# Reading the interface of a minibinder against a SUKH-1 protein

Let's begin with the surface that the binder covers. It runs along a helical stretch of the target, from a cluster of aspartates through valine and isoleucine side chains to a tyrosine, and spreads onto neighbouring loops, one of which carries a tryptophan. The target is an SMI1 / KNR4 family (SUKH-1) protein from Tenacibaculum.

Here is the target sequence: MKITDSIEKISPDKFGQFVKVYDLNLPNSYTEFILQNNGGYPDKSNFYSKKVGLDFDFDFFYSIDLEYKGNDVLDALDDLVTVNEIIDDYQIEEKELSEFLYPFGQNSGGATYCISTKDEDYGTVYLHYWDGSSLQYVCGSFEEFIEGLK

Our starting design is a 94-residue minibinder that meets it with its second and third helices: MGLEEIVRRNQGVVAVLQKVDKSKLSFEARQYYSVAMLVFRLLMEEEDDEKRLRYSHALAKLTIQAVKRIDSDDPALERAKEESERLVAAVESR

This is the structural model for those sequences.
Amino acid sequence: MKITDSIEKISPDKFGQFVKVYDLNLPNSYTEFILQNNGGYPDKSNFYSKKVGLDFDFDFFYSIDLEYKGNDVLDALDDLVTVNEIIDDYQIEEKELSEFLYPFGQNSGGATYCISTKDEDYGTVYLHYWDGSSLQYVCGSFEEFIEGLK
Amino acid sequence: MGLEEIVRRNQGVVAVLQKVDKSKLSFEARQYYSVAMLVFRLLMEEEDDEKRLRYSHALAKLTIQAVKRIDSDDPALERAKEESERLVAAVESR
Repeated sequence: MKITDSIEKISPDKFGQFVKVYDLNLPNSYTEFILQNNGGYPDKSNFYSKKVGLDFDFDFFYSIDLEYKGNDVLDALDDLVTVNEIIDDYQIEEKELSEFLYPFGQNSGGATYCISTKDEDYGTVYLHYWDGSSLQYVCGSFEEFIEGLK
Repeated sequence: MGLEEIVRRNQGVVAVLQKVDKSKLSFEARQYYSVAMLVFRLLMEEEDDEKRLRYSHALAKLTIQAVKRIDSDDPALERAKEESERLVAAVESR
């Protein structure tokens, strides 16, 4: 898989600081990936999920840039947190978007690919749709997702 | 105004909101839009009238907040916001 338009690599030390500041527990496969490829557009754009029986389109990987606003990962994290805050403010008790979602990329429609950091489904890849804050299961791990992109 | 009329009018407002090109929404507009669509789904699935009234109230308020943040001259969106304001008032006067 070939990735274009990555930004400057994030050092292991800066990534470690990022993970610590945001209290993240990320899978090793993602950590290895982001340290080599800081965002960018893959030359593969489709993932077929055997468990779901559906094709999922992929657009680009989010970057981490700790020095500038407009960081793809940080913006998407802020979005997810803010949606949960609005849900709480309007007392919508029957629904809660998981606080344990880490956004790593998006499809062409702007839906966000996330890794679950929740113990129960740790490492599971979901697609979060902003039209109703719904989650669609995609596959069991970031490694499976990356290896399955075609 | 009765509950069924409130629900029906909210459905009309949501239909207008759903025509907006979601890829062009600002950060804030998208967040309020997302929660509004969640509440709409909950409302349509709900059978308990007290919950339906509560969801209808929240949906109307969320719609107002979403429309205020959409950068558009579309008079249909302005009318939808005004209708939602009337729905909030109708629920709160009960």

Nothing here comes from an assay; the structures and the effects on binding are all a model's predictions. Each design mutates the best binder so far, which we'll call the reference, and is compared with it.

## 1. Arginine in place of Phe27

With arginine in place of Phe27, in the binder's second helix, the design outperforms the start in silico. The phenylalanine lies against the target's Asp75 and Asp79, offering their charges no partner. Arginine forms salt bridges with the target's Asp78 and Asp79 and hydrogen-bonds to the backbone of Asp75. Matching the charge of this acidic patch probably explains the gain, and the design becomes our reference.

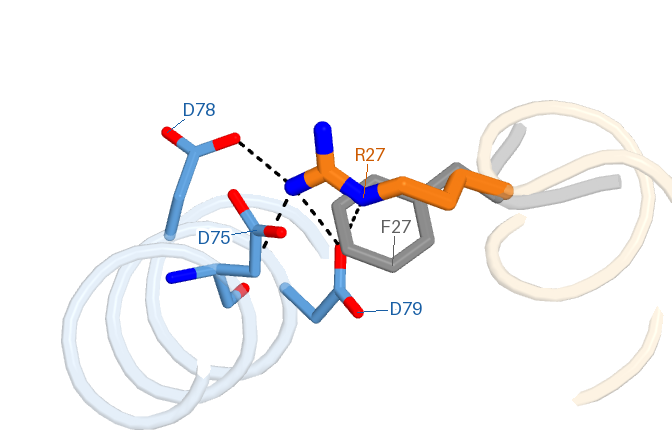
Arginine (orange) in place of Phe27 (gray), with the target's Asp75, Asp78 and Asp79 in blue. Dashes in these pictures mark polar contacts in a single prediction; the text follows the consensus of the predictions, so the two can differ.

## 2. Methionine in place of Leu62

Over in the third helix, methionine in place of Leu62 ranks lower than the reference. Leucine rests on the target's Tyr90, and methionine keeps that contact while also reaching Ile86. The contacts don't explain the loss, though a more flexible side chain may cost more to hold still. We keep leucine.

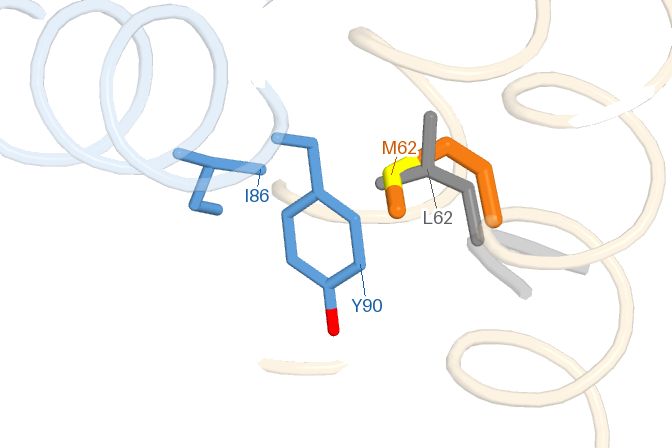
Methionine in place of Leu62, beside the target's Ile86 and Tyr90.

## 3. Methionine in place of Lys61

Next door, methionine in place of Lys61 ranks about level with the reference. Both side chains lean on the target's Tyr90, which suggests that lysine contributes through its hydrocarbon stem and that its charge matters little. The mutation is not carried forward.

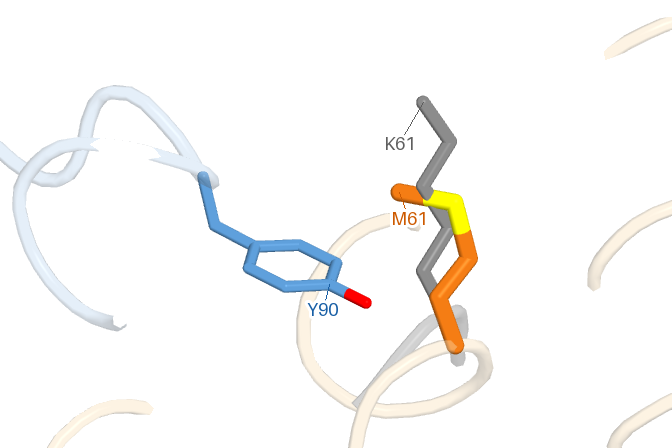
Methionine in place of Lys61, with the target's Tyr90.

## 4. Methionines in place of Arg54 and Leu62

Now we have methionine in place of both Arg54 and Leu62, in the third helix, and the design is expected to be a weaker binder. Position 54 trades a glancing contact with the target's Gln91 for one with Glu93, while Met62 again reaches the target's Ile86 and Tyr90. Since Met62 loses ground alone, we can't assign blame to Met54. The reference stands.

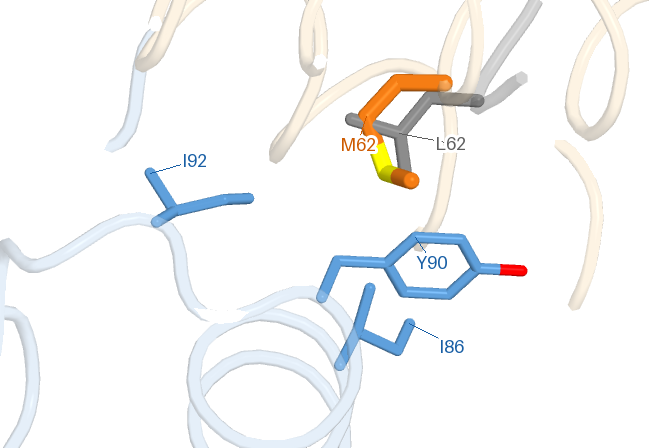
Methionine in place of Leu62, near the target's Ile86, Tyr90 and Ile92.

## 5. Tryptophan in place of Leu38

Back in the second helix, tryptophan in place of Leu38 underperforms in silico. Leucine sits against the target's Ile87 and Gly132, and the larger ring adds Ile92 and Leu97. Nearby, the binder's Tyr33 and Ser34 gain hydrogen bonds, but its Met37 loses contact with the target's Asp131. Perhaps the bulk shifts how the helix sits. Extra contacts need not mean a better fit, and leucine stays.

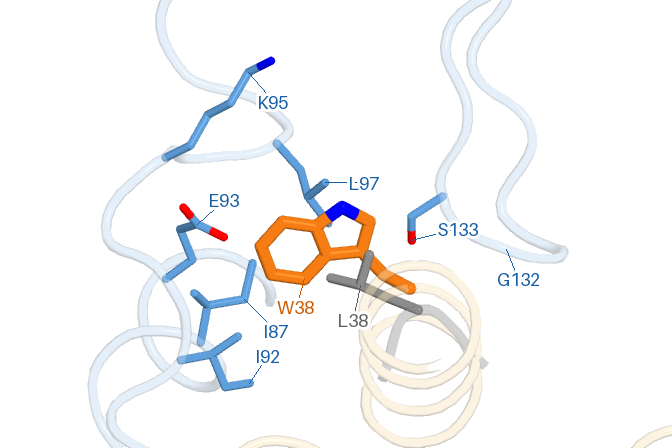
Tryptophan in place of Leu38, among target residues including Ile87, Ile92, Leu97 and Gly132.

## 6. Leucine in place of Val35, tyrosine in place of Leu42

This design puts leucine in place of Val35 and tyrosine in place of Leu42, both in the second helix, and it ranks far lower. In the reference, Val35 nestles among the target's Val83, Ile86 and Ile87, while Leu42 only grazes the target's Ile92. The model cannot place the variant reliably, so we have no new contacts to read. Crowding at position 35 is plausible, but either mutation could be responsible, and neither is kept.

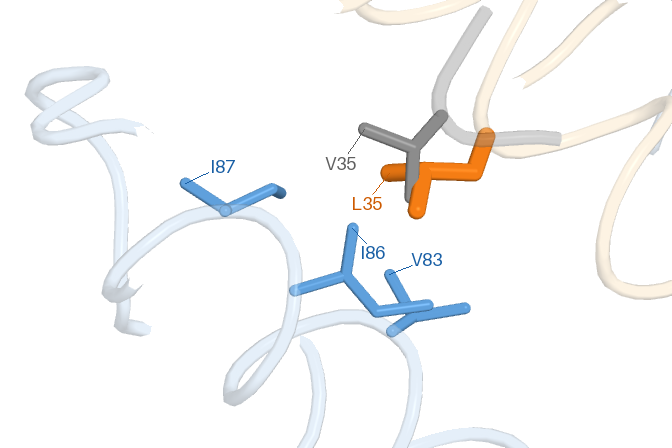
Leucine in place of Val35, with the target's Val83, Ile86 and Ile87.

## 7. Glutamate in place of Leu42, histidine in place of Arg54

Glutamate in place of Leu42, together with histidine in place of Arg54, gives what is expected to be a stronger binder. Both old side chains hardly reach the target. Glu42 now forms a salt bridge with the target's Lys95, and His54 hydrogen-bonds to the target's backbone at Tyr90 and Gln91. Turning marginal contacts into specific polar ones probably helps, although we can't divide the credit. Both mutations enter the reference.

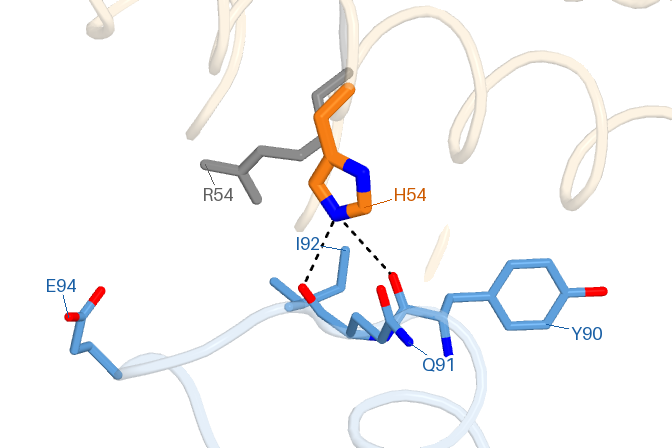
Histidine in place of Arg54, alongside the target's Tyr90, Gln91, Ile92 and Glu94.

## 8. Leucine in place of Arg27, aspartate in place of Glu42

With leucine in place of Arg27 and aspartate in place of Glu42, the design underperforms in silico by a wide margin. No dependable bound arrangement emerges. Leucine cannot reproduce arginine's salt bridges to the target's Asp78 and Asp79, and aspartate, a carbon shorter than glutamate, may struggle to reach the target's Lys95. Either or both could matter, and we retain Arg27 and Glu42.

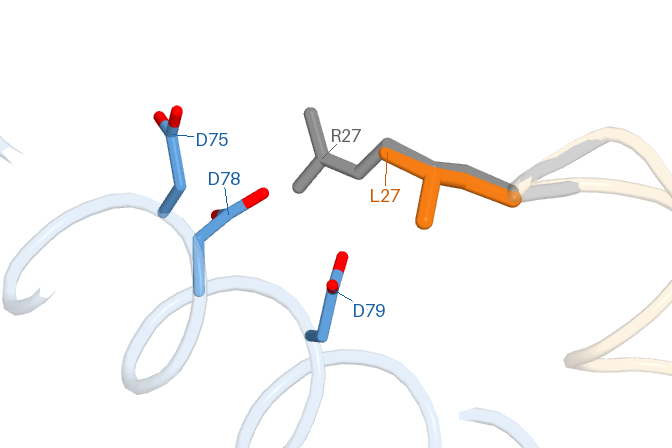
Leucine in place of Arg27, laid onto the earlier design's pose by the target's Asp75, Asp78 and Asp79.

## 9. Glutamine in place of Leu38

What about glutamine in place of Leu38? It is expected to be a much weaker binder. In the current reference, leucine touches the target's Ile87, whereas glutamine lies against the target's Lys95 and Gly132. A polar amide is presumably a poor substitute beside a hydrophobic side chain, so the reference is unchanged.

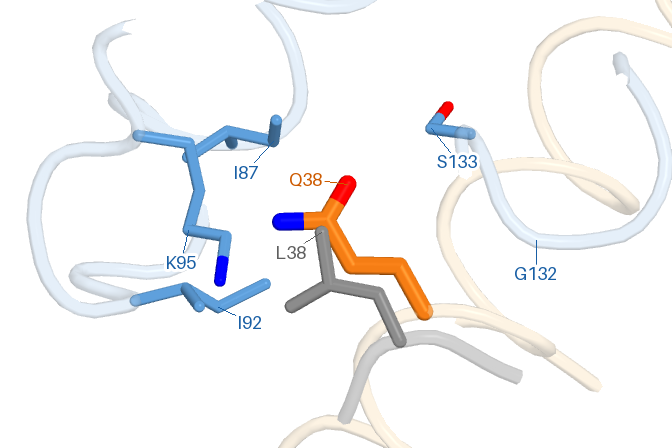
Glutamine in place of Leu38, with target residues including Ile87, Lys95 and Gly132.

## 10. Tyrosine in place of Val35, isoleucine in place of Ala58

Here tyrosine in place of Val35 comes with isoleucine in place of Ala58, and the pair ranks far below the reference. Val35 already fits against the target's hydrophobic patch, and Ala58, in the third helix, just brushes the target's Tyr90 and Ile92. The variant's position on the target is uncertain. Larger side chains may hold the helices away from the surface, but this design doesn't separate their effects. Both are dropped.

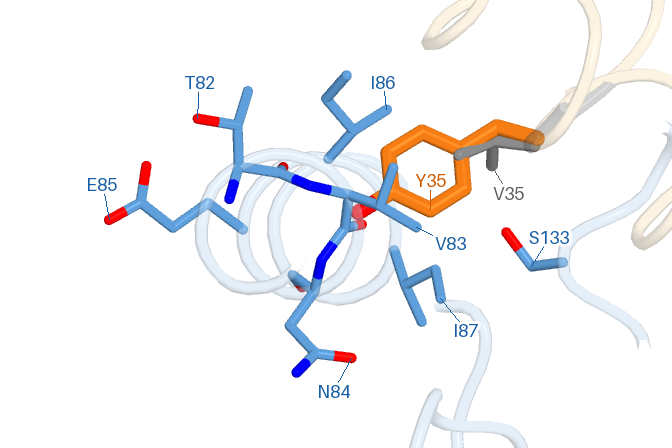
Tyrosine in place of Val35, overlaid on the earlier design's pose near the target's Val83, Ile86, Ile87 and Ser133.

## 11. Tyrosine in place of Ala58

Tyrosine in place of Ala58, as a lone mutation, heavily underperforms in silico. Again the model finds no convincing way to seat the binder. Alanine's light touch on the target's Tyr90 and Ile92 might look like room to grow, but the gap is probably too tight for an aromatic ring. Alanine remains.

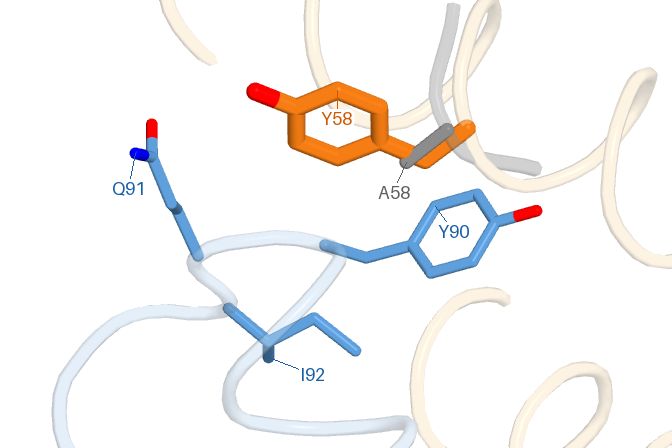
Tyrosine in place of Ala58, with the target's Tyr90, Gln91 and Ile92.

## 12. Phenylalanine in place of Tyr32

In the second helix, phenylalanine in place of Tyr32 is expected to bind about as well as the reference. Either ring rests on the target's Ile86, so the hydroxyl appears dispensable. We carry on with tyrosine.

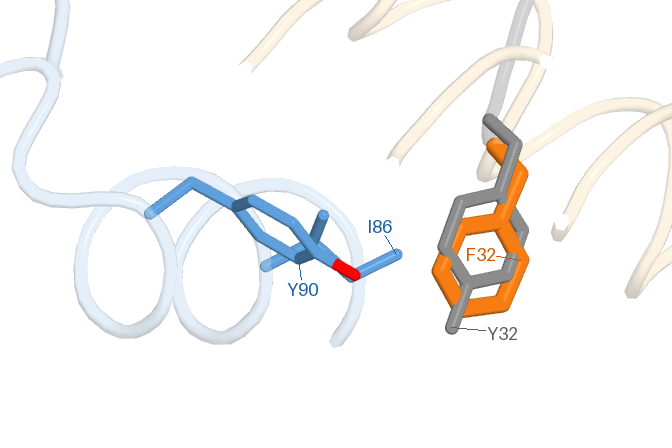
Phenylalanine in place of Tyr32, near the target's Ile86 and Tyr90.

## 13. Aspartate in place of Leu38

The design with aspartate in place of Leu38 ranks far lower. Its predicted complex is too uncertain to interpret, but we can reason from leucine's contact with the target's Ile87. A carboxylate there would probably have to shed water with little in return. We stay with leucine, which has now ranked above a bulkier, a polar and a charged replacement.

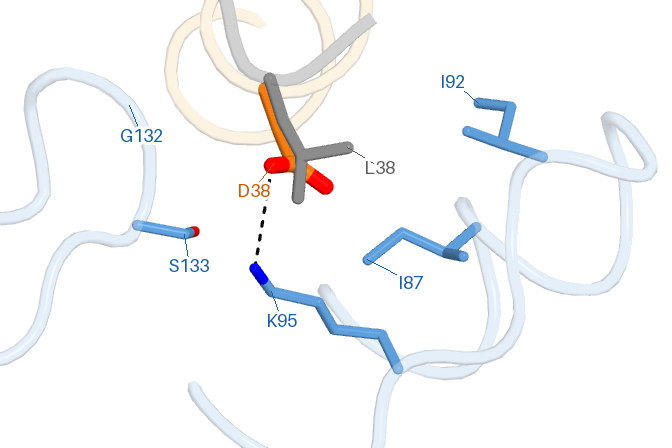
Aspartate in place of Leu38, among target residues including Ile87, Ile92 and Lys95.

## 14. Methionine in place of His54, glycine in place of Gln65

Put methionine in place of His54 and glycine in place of Gln65, both in the third helix, and we expect a much weaker binder. Methionine's side chain cannot make histidine's hydrogen bonds to the target's backbone, and it merely skims the target's Gln91 and Glu93. Glycine gives up a faint contact with the target's Tyr90 and may also loosen the helix. Both losses could contribute, and neither mutation goes forward.

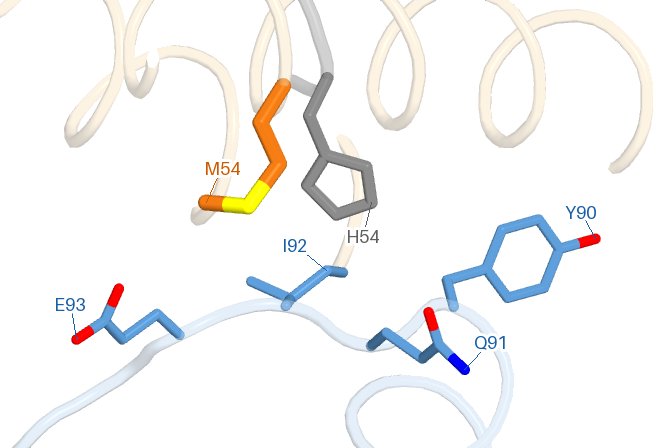
Methionine in place of His54, beside the target's Tyr90, Gln91, Ile92 and Glu93.

## 15. Valine in place of Lys22

In a loop of the binder, valine in place of Lys22 outperforms the reference in silico. Lysine makes no lasting contact with the target, whereas valine settles against the target's Trp130. The binder's Arg30 and Ser34 already touch that tryptophan, so valine plausibly extends the cover around it. This design becomes the reference.

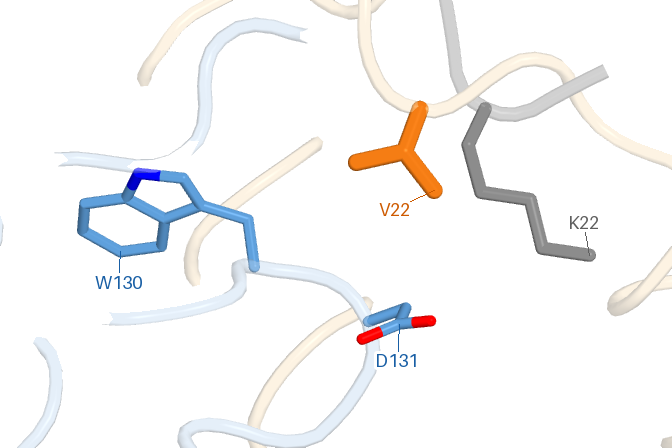
Valine in place of Lys22, with the target's Trp130 and Asp131.

## What this target wants from a binder

The best design overall carries Val22, Arg27, Glu42 and His54. It ranks far higher than the start, and its interface is predicted with confidence.

Here is its sequence: MGLEEIVRRNQGVVAVLQKVDVSKLSREARQYYSVAMLVFRELMEEEDDEKRLHYSHALAKLTIQAVKRIDSDDPALERAKEESERLVAAVESR

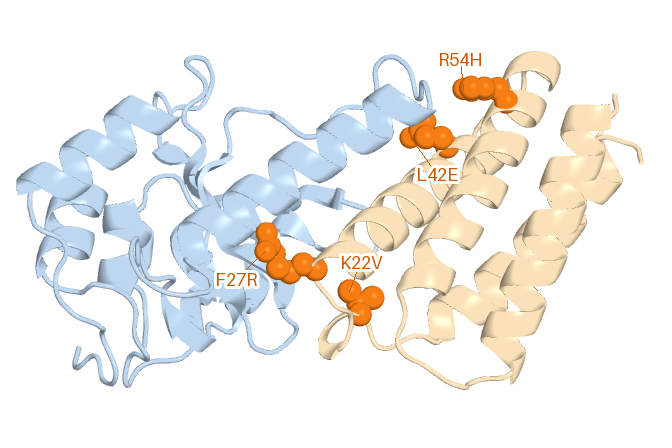
The whole final complex, with the target in pale blue, the binder in pale orange and the side chains that differ from the start as orange spheres.

The predictions favor a closely fitted hydrophobic centre. The binder's Val35 meets the target's Val83, Ile86 and Ile87, and an aromatic ring at binder position 32 covers Ile86. The binder's Ala58, Lys61 and Leu62 gather around the target's Tyr90. Leucine is also preferred at position 38, although it shows no steady contact in the final model.

Around that centre, they favor chemistry matched to each patch: arginine at binder position 27 for the aspartates, supported by Arg30 and Gln31, and a small hydrophobic residue at 22 for the target's Trp130. The binder's His54 and Glu42 are favored as a pair. Histidine's hydrogen bonds to the target's backbone persist in the final model, while glutamate's salt bridge does not.

As for what to avoid, the predictions argue against bulky, polar or acidic replacements at binder position 38, a large ring at 58 and methionine at 62. Enlarging Val35, or removing the polar groups at 27 and 54, also looks risky, though that evidence comes from paired mutations.